# Fitting a nanobody to the helical face of a bacterial toxin

How can a binder grip a surface where exposed hydrocarbon lies among charges? Aromatic and aliphatic side chains offer places to pack, but covering a neighbouring charge costs energy unless a polar partner replaces the lost water. A largely helical face of a bacterial RelE/ParE family toxin, from a type II toxin-antitoxin system, poses this problem.

Target sequence: MRIQILDLAKEDLVAGYRFYEKQEAGLGAYFLRHLYTDIDGLAITAGTHLKPYRHFHRALSKRFPFAIFYTVEDKVVKVRAITDCCRRPSWIRRHLRGA

Starting nanobody: QVQLVESGGGLVQAGGSLRLSCAASGFLSSNDVMAWFRRAPGKEREFVAAIIGSGALTFYTDSVKGRFTISRDHAKNTVSLQMNSLRPEDTAVYYCATNPGDDRYNYWGQGTRVTVSA

Backbone model:
Amino acid sequence: MRIQILDLAKEDLVAGYRFYEKQEAGLGAYFLRHLYTDIDGLAITAGTHLKPYRHFHRALSKRFPFAIFYTVEDKVVKVRAITDCCRRPSWIRRHLRGA
Amino acid sequence: QVQLVESGGGLVQAGGSLRLSCAASGFLSSNDVMAWFRRAPGKEREFVAAIIGSGALTFYTDSVKGRFTISRDHAKNTVSLQMNSLRPEDTAVYYCATNPGDDRYNYWGQGTRVTVSA
């Protein structure tokens, strides 16, 4: 399947990059590389993940405590949000309203 | 194992443009981050711009947004930095860097000098 990263998810990746790069030079780049590896894997695994938040599938990052929220539409995986798993459920629900 | 060689630096007047190029030898995957850093005289090296994948996502430090554009040509194994509306504050040695594997930025070019005169 083809993968499309939507605007909210792009903003989430930028925020994650800035957060980790502040901690250590190069850590933001490491974060992005692993998140993109997880996202690329959805080309094969999309549709197999549970939907704990309404219609969004949730996949967990292999290396970082992040969740990738996506939908499958017309054989396209649409990545809609990427959230830190340590966020409260109420924050995640609010964030997903913008997806 | 990756080697990076920057080119395209030079002397330019404020308001002018330059295009930097970074040629990579060796294998880079679509998930490797390619980045530009710069070091101004007497300052620490700072992040300028990054690109990941086939160009799906780009990042810029605030001072260069809207003026600089990073792009990647997978066929030529190159990354470019188009620098427009240059200012004297952009004067620096510009370095290309990448992070193949699980490491931080672990491959760096030798740098190309950019001088922006008033």

Every structure and every effect on binding here comes from computation rather than experiment. Numbering is sequential along each chain. Each mutant carries edits to the incumbent, the best nanobody so far, and is compared with it.

## The CDR loops

Problem: Should Tyr105 to Phe go into the affinity-maturation round?

Solution: No; it is predicted to undermine binding. The edit removes a hydroxyl from CDR3, but neither the start nor the mutant can be placed reliably on the toxin, so contacts cannot explain the loss.

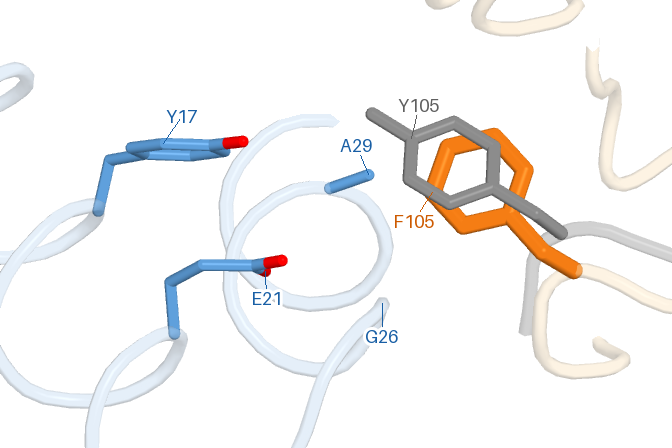
Tyr105 to Phe near target Tyr17 and Glu21, with the old side chain gray, the new one orange and target residues blue. Throughout, dashed lines are the polar contacts of just the one model drawn; some don't hold up in repeat predictions, and the text doesn't count them.

Problem: If Asn99 to Asp and Tyr105 to Asn went into the binder, would the complex be more or less stable?

Solution: Less stable, as modelled. CDR3 gains a negative charge and loses a ring. Its placement remains uncertain, and either edit could be responsible.

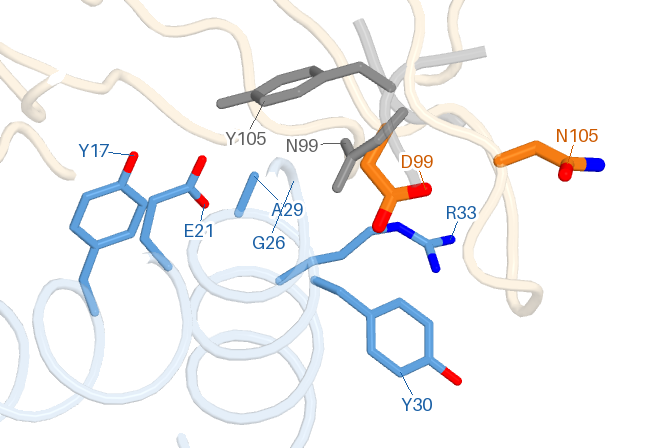
Asn99 to Asp and Tyr105 to Asn, with target Gly26, Ala29 and Arg33.

Problem: For Leu57 to Phe, in which direction does binding change, if at all?

Solution: Downward: predicted binding deteriorates. This CDR2 position stays hydrophobic while growing bulkier, but no dependable geometry shows whether size is the trouble.

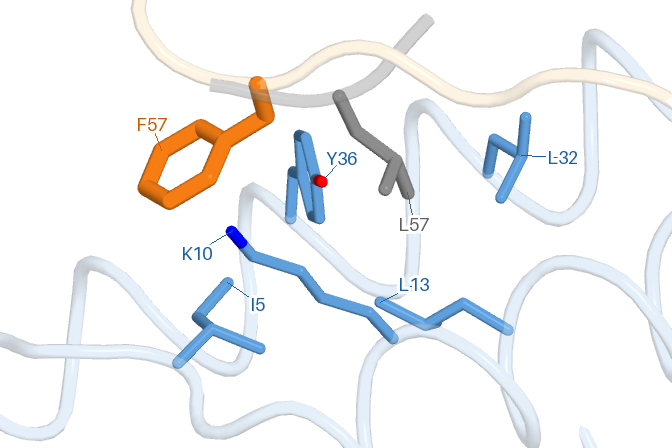
Leu57 to Phe, with target Lys10, Leu13 and Tyr36.

Problem: Does Asp103 to Val belong in the maturation round?

Solution: It is optional; computed binding seems unaffected. This CDR3 charge appears dispensable here, though the binding arrangement is unresolved. The start remains the incumbent.

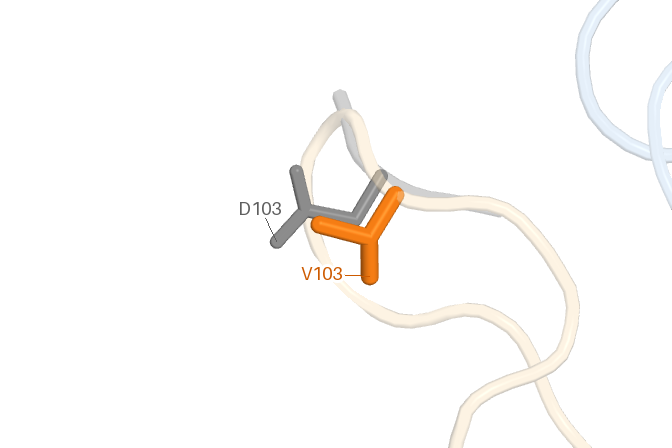
Asp103 to Val, with no target residue close enough to draw.

Problem: Would Asn31 to Tyr with Arg104 to Tyr make the complex more or less stable?

Solution: Less stable, by prediction. Rings replace an amide in CDR1 and a positive charge in CDR3. Without a trustworthy structure, the cause stays open.

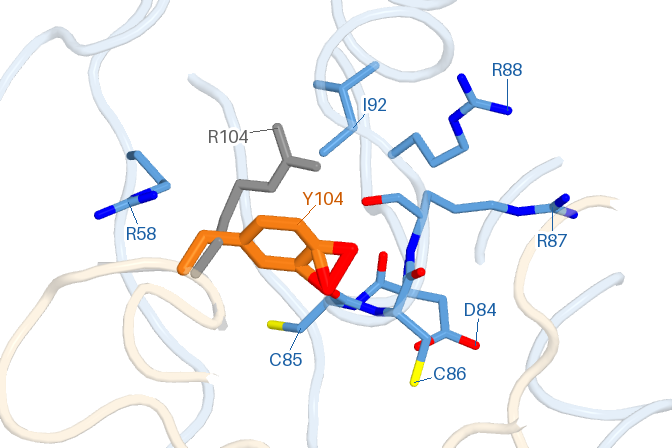
Arg104 to Tyr, with the old binder laid onto the new pose near target Arg58, Asp84 and Arg87.

Problem: For Ala56 to Gly, indicate the direction of any change in binding.

Solution: No directional change is predicted. Removing a methyl group may loosen CDR2, but the nanobody's position is still uncertain, and Ala56 stays.

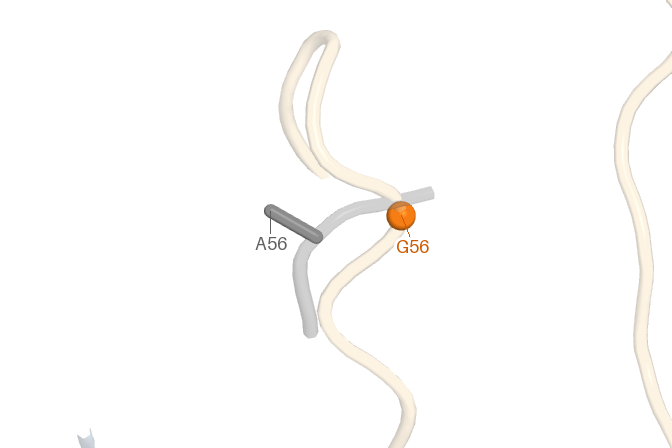
Ala56 to Gly, with the old binder laid onto the new pose and no target residue close enough to draw.

## CDR3 and the target surface around Gly26

Problem: Should Asn99 to Gln and Tyr105 to Lys go forward?

Solution: Yes; they are predicted to boost binding, and this mutant becomes the incumbent. The nanobody now adopts a credible position. Its Gln99 makes hydrogen bonds to the backbone of target Gly26 and Tyr30 and rests against Gly26 and Ala29, while binder Lys105 has no lasting contact. It is tempting to credit the residue that touches, but this pair cannot separate the two edits.

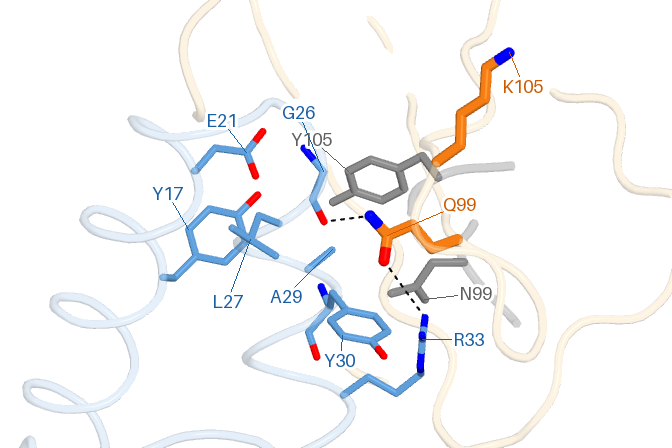
Asn99 to Gln and Tyr105 to Lys, with target Gly26, Ala29 and Tyr30.

Problem: If Met34 to Val and Asn106 to Tyr went in, would the complex be more or less stable?

Solution: More stable in the model, so both join the incumbent. Binder Asn106 only grazes target Glu21, Gly26 and Ala29, whereas Tyr106 lies against Gly26 and Ala29. Such small residues plausibly leave room for a broad ring. Binder position 34 has no persistent contact before or after, though it could act indirectly.

Elsewhere, binder Ile52 meets target Leu32, binder Leu57 trades target Ile5 for Leu13, and binder Asp102 gains a hydrogen bond to target Tyr30. Binder Val33 and Phe37 lose their packing against target Arg33 and Glu21, respectively.

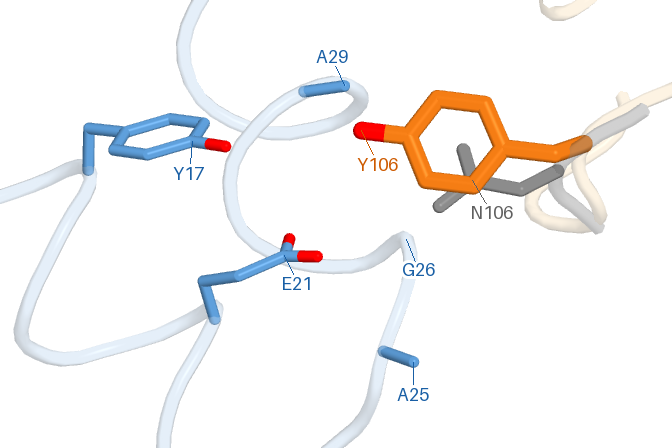
Asn106 to Tyr, with target Glu21, Gly26 and Ala29.

Problem: Which way, if any, does Arg104 to Tyr move binding?

Solution: Neither way, by prediction, so Arg104 stays. Arginine lies against target Leu27 and Tyr30. Tyrosine keeps that packing, extends it to target Glu24 and Gly26, and hydrogen-bonds to Glu24. Binder Gln99 also engages target Arg33. However, binder Asp102 loses its salt bridge to Arg33, its hydrogen bond to target His34 and its packing against Tyr30. The gains and losses may cancel.

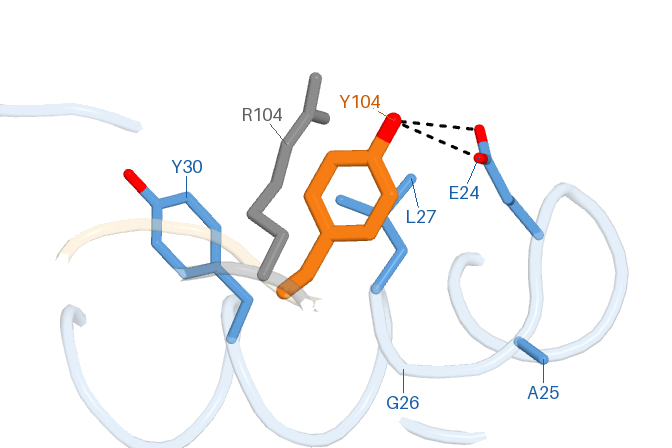
Arg104 to Tyr, with target Glu24, Leu27 and Tyr30.

Problem: Should Val33 to Tyr and Tyr106 to Val enter the maturation round?

Solution: No; they are predicted to undermine binding severely. In the incumbent both residues touch target Ala29, and Tyr106 also covers target Gly26. The mutant no longer has a reliable placement. Crowding at position 33, loss of the ring at 106, or both could be the reason.

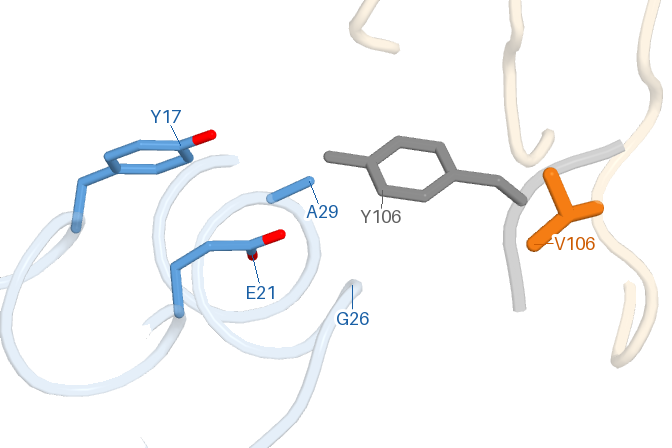
Tyr106 to Val, with the mutant laid onto the incumbent's pose near target Gly26 and Ala29.

Problem: With Gln99 to Trp and Tyr106 to Lys, would the complex be more or less stable?

Solution: Far less stable, as computed. The edits remove the amide that bonds to the target backbone and the ring covering target Gly26 and Ala29, and the binding arrangement becomes uncertain. This patch may suit neither a bulky indole nor a charge, but neither edit is tested alone.

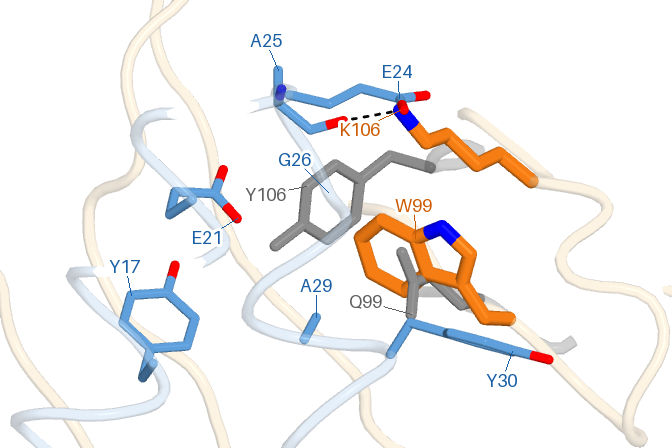
Gln99 to Trp and Tyr106 to Lys, with target Glu21, Gly26 and Ala29.

Problem: For Gln99 to Asn, indicate the direction of any change in binding.

Solution: Sharply upward: predicted binding improves greatly, and the starting residue returns in a new incumbent. Asn99 gives up glutamine's backbone hydrogen bonds and simply touches target Ala29. Meanwhile binder Asp32 gains a salt bridge with target Arg33, binder Val33 reaches target Leu32, and binder Leu57 shifts from target Leu13 to Val14, although binder Asp102 lets go of target Tyr30. A side chain shorter by one methylene may let the other loops seat better, outweighing the lost bonds.

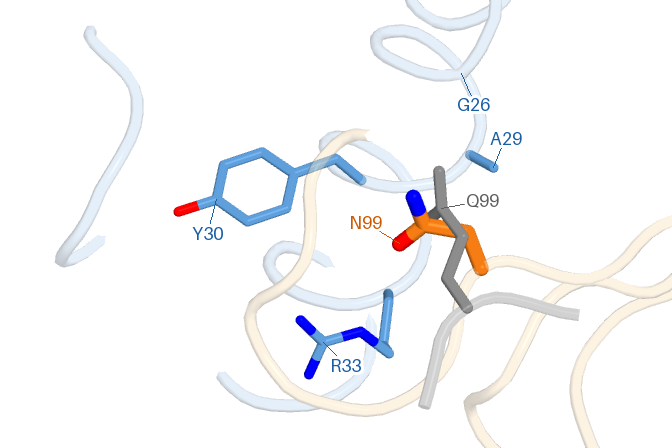
Gln99 to Asn, with target Gly26, Ala29, Tyr30 and Arg33.

## The centre and rim of the interface

Problem: Should Asp103 to Tyr and Lys105 to Tyr be carried forward?

Solution: No; predicted binding falls steeply. Binder Asp103 merely brushes target Tyr30 and Arg33, and its replacement brushes only Tyr30. Neither residue at 105 holds a contact. Binder Leu57 slips from target Val14 back to Leu13, but these small changes do not explain so large a loss.

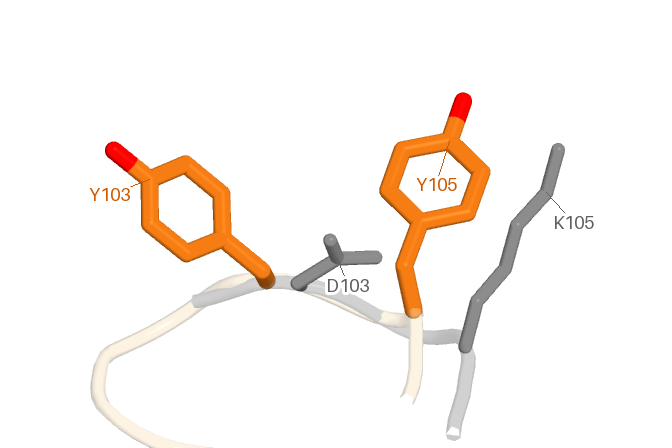
Asp103 to Tyr and Lys105 to Tyr, with no target residue close enough to draw.

Problem: If Asn99 to Met went into the binder, would the complex be more or less stable?

Solution: Far less stable, by prediction. Methionine reaches target Gly26 and Tyr30 as well as Ala29. Yet binder Asn31 loses its hydrogen bond to target Asp40, and binder Leu57 exchanges target Val14 and Tyr36 for Leu13. As with glutamine, a longer side chain seems to buy local contact at the expense of the wider fit.

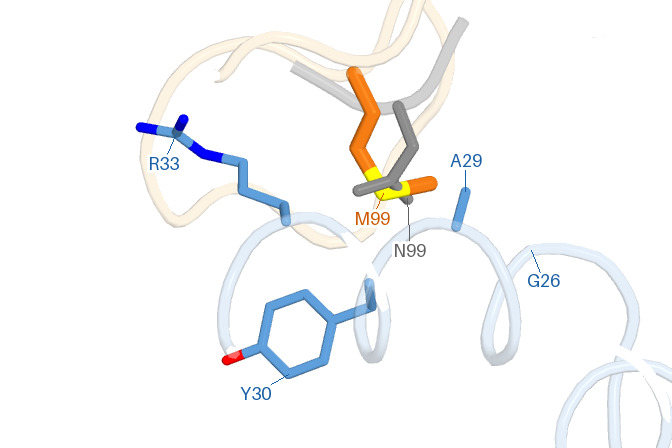
Asn99 to Met, with target Gly26, Ala29 and Tyr30.

Problem: In which direction, if any, does Thr58 to Ala shift binding?

Solution: No shift is predicted, and Thr58 stays. Neither side chain keeps in touch with the toxin, which probably explains the tolerance at this CDR2 position.

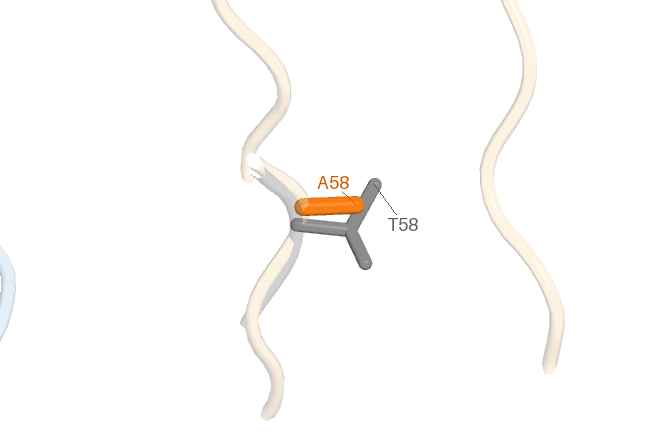
Thr58 to Ala, with no target residue close enough to draw.

Problem: Should Val33 to Leu and Arg104 to Met go into the maturation round?

Solution: They are optional; modelled binding seems unaffected, and the incumbent stands. Binder Leu33 keeps target Ala29 but swaps target Leu32 for Tyr17. Binder Met104 forfeits arginine's salt bridge with target Glu24, keeps target Tyr30 and adds Leu27. Extra packing may offset the lost charge pair.

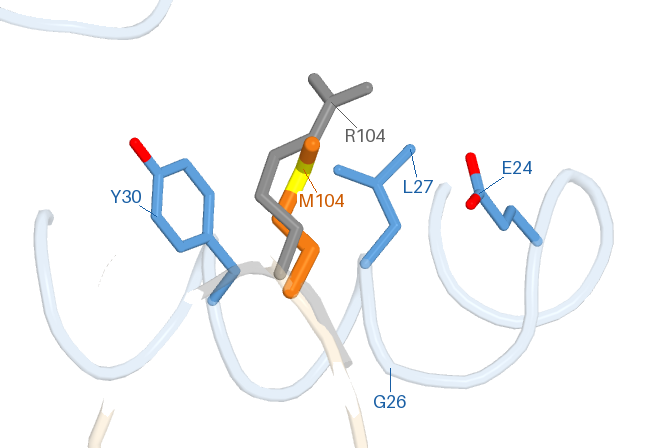
Arg104 to Met, with target Glu24, Leu27 and Tyr30.

## The whole interface

The best design carries Met34 to Val, Tyr105 to Lys and Asn106 to Tyr. It is predicted to bind far better than the start, with moderate confidence in the modelled interface.

Final sequence: QVQLVESGGGLVQAGGSLRLSCAASGFLSSNDVVAWFRRAPGKEREFVAAIIGSGALTFYTDSVKGRFTISRDHAKNTVSLQMNSLRPEDTAVYYCATNPGDDRKYYWGQGTRVTVSA

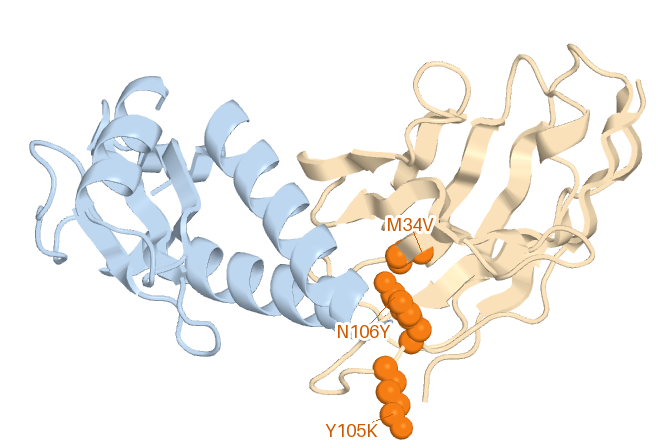
The final complex, with the target pale blue, the binder pale orange and side chains that differ from the start as orange spheres.

The predictions favor a compact asparagine at binder position 99, against target Ala29, and a tyrosine at 106. That ring covers target Ala25, Gly26 and Ala29 and hydrogen-bonds to Tyr17 and Glu21. They also favor keeping binder Val34 and Lys105, although these lack steady contacts and, like Tyr106, are never tested alone.

In the model, hydrophobic binder residues Val33, Phe47, Ile52, Leu57 and Phe59 cover the patch formed by target Val14, Tyr17, Leu32 and Tyr36. Polar partners meet the surrounding charges: binder Asp32 and Asp102 pair with target Arg33, Asp102 also reaches target Arg63, and binder Asn31 bonds to target Asp40. Binder positions 58 and 104 appear more forgiving.

The predictions argue against longer side chains at 99, the paired edits that remove Tyr106, and tyrosines at 103 and 105 together. Above all, they favor side chains that let all three loops fit at once over those that only add local contact.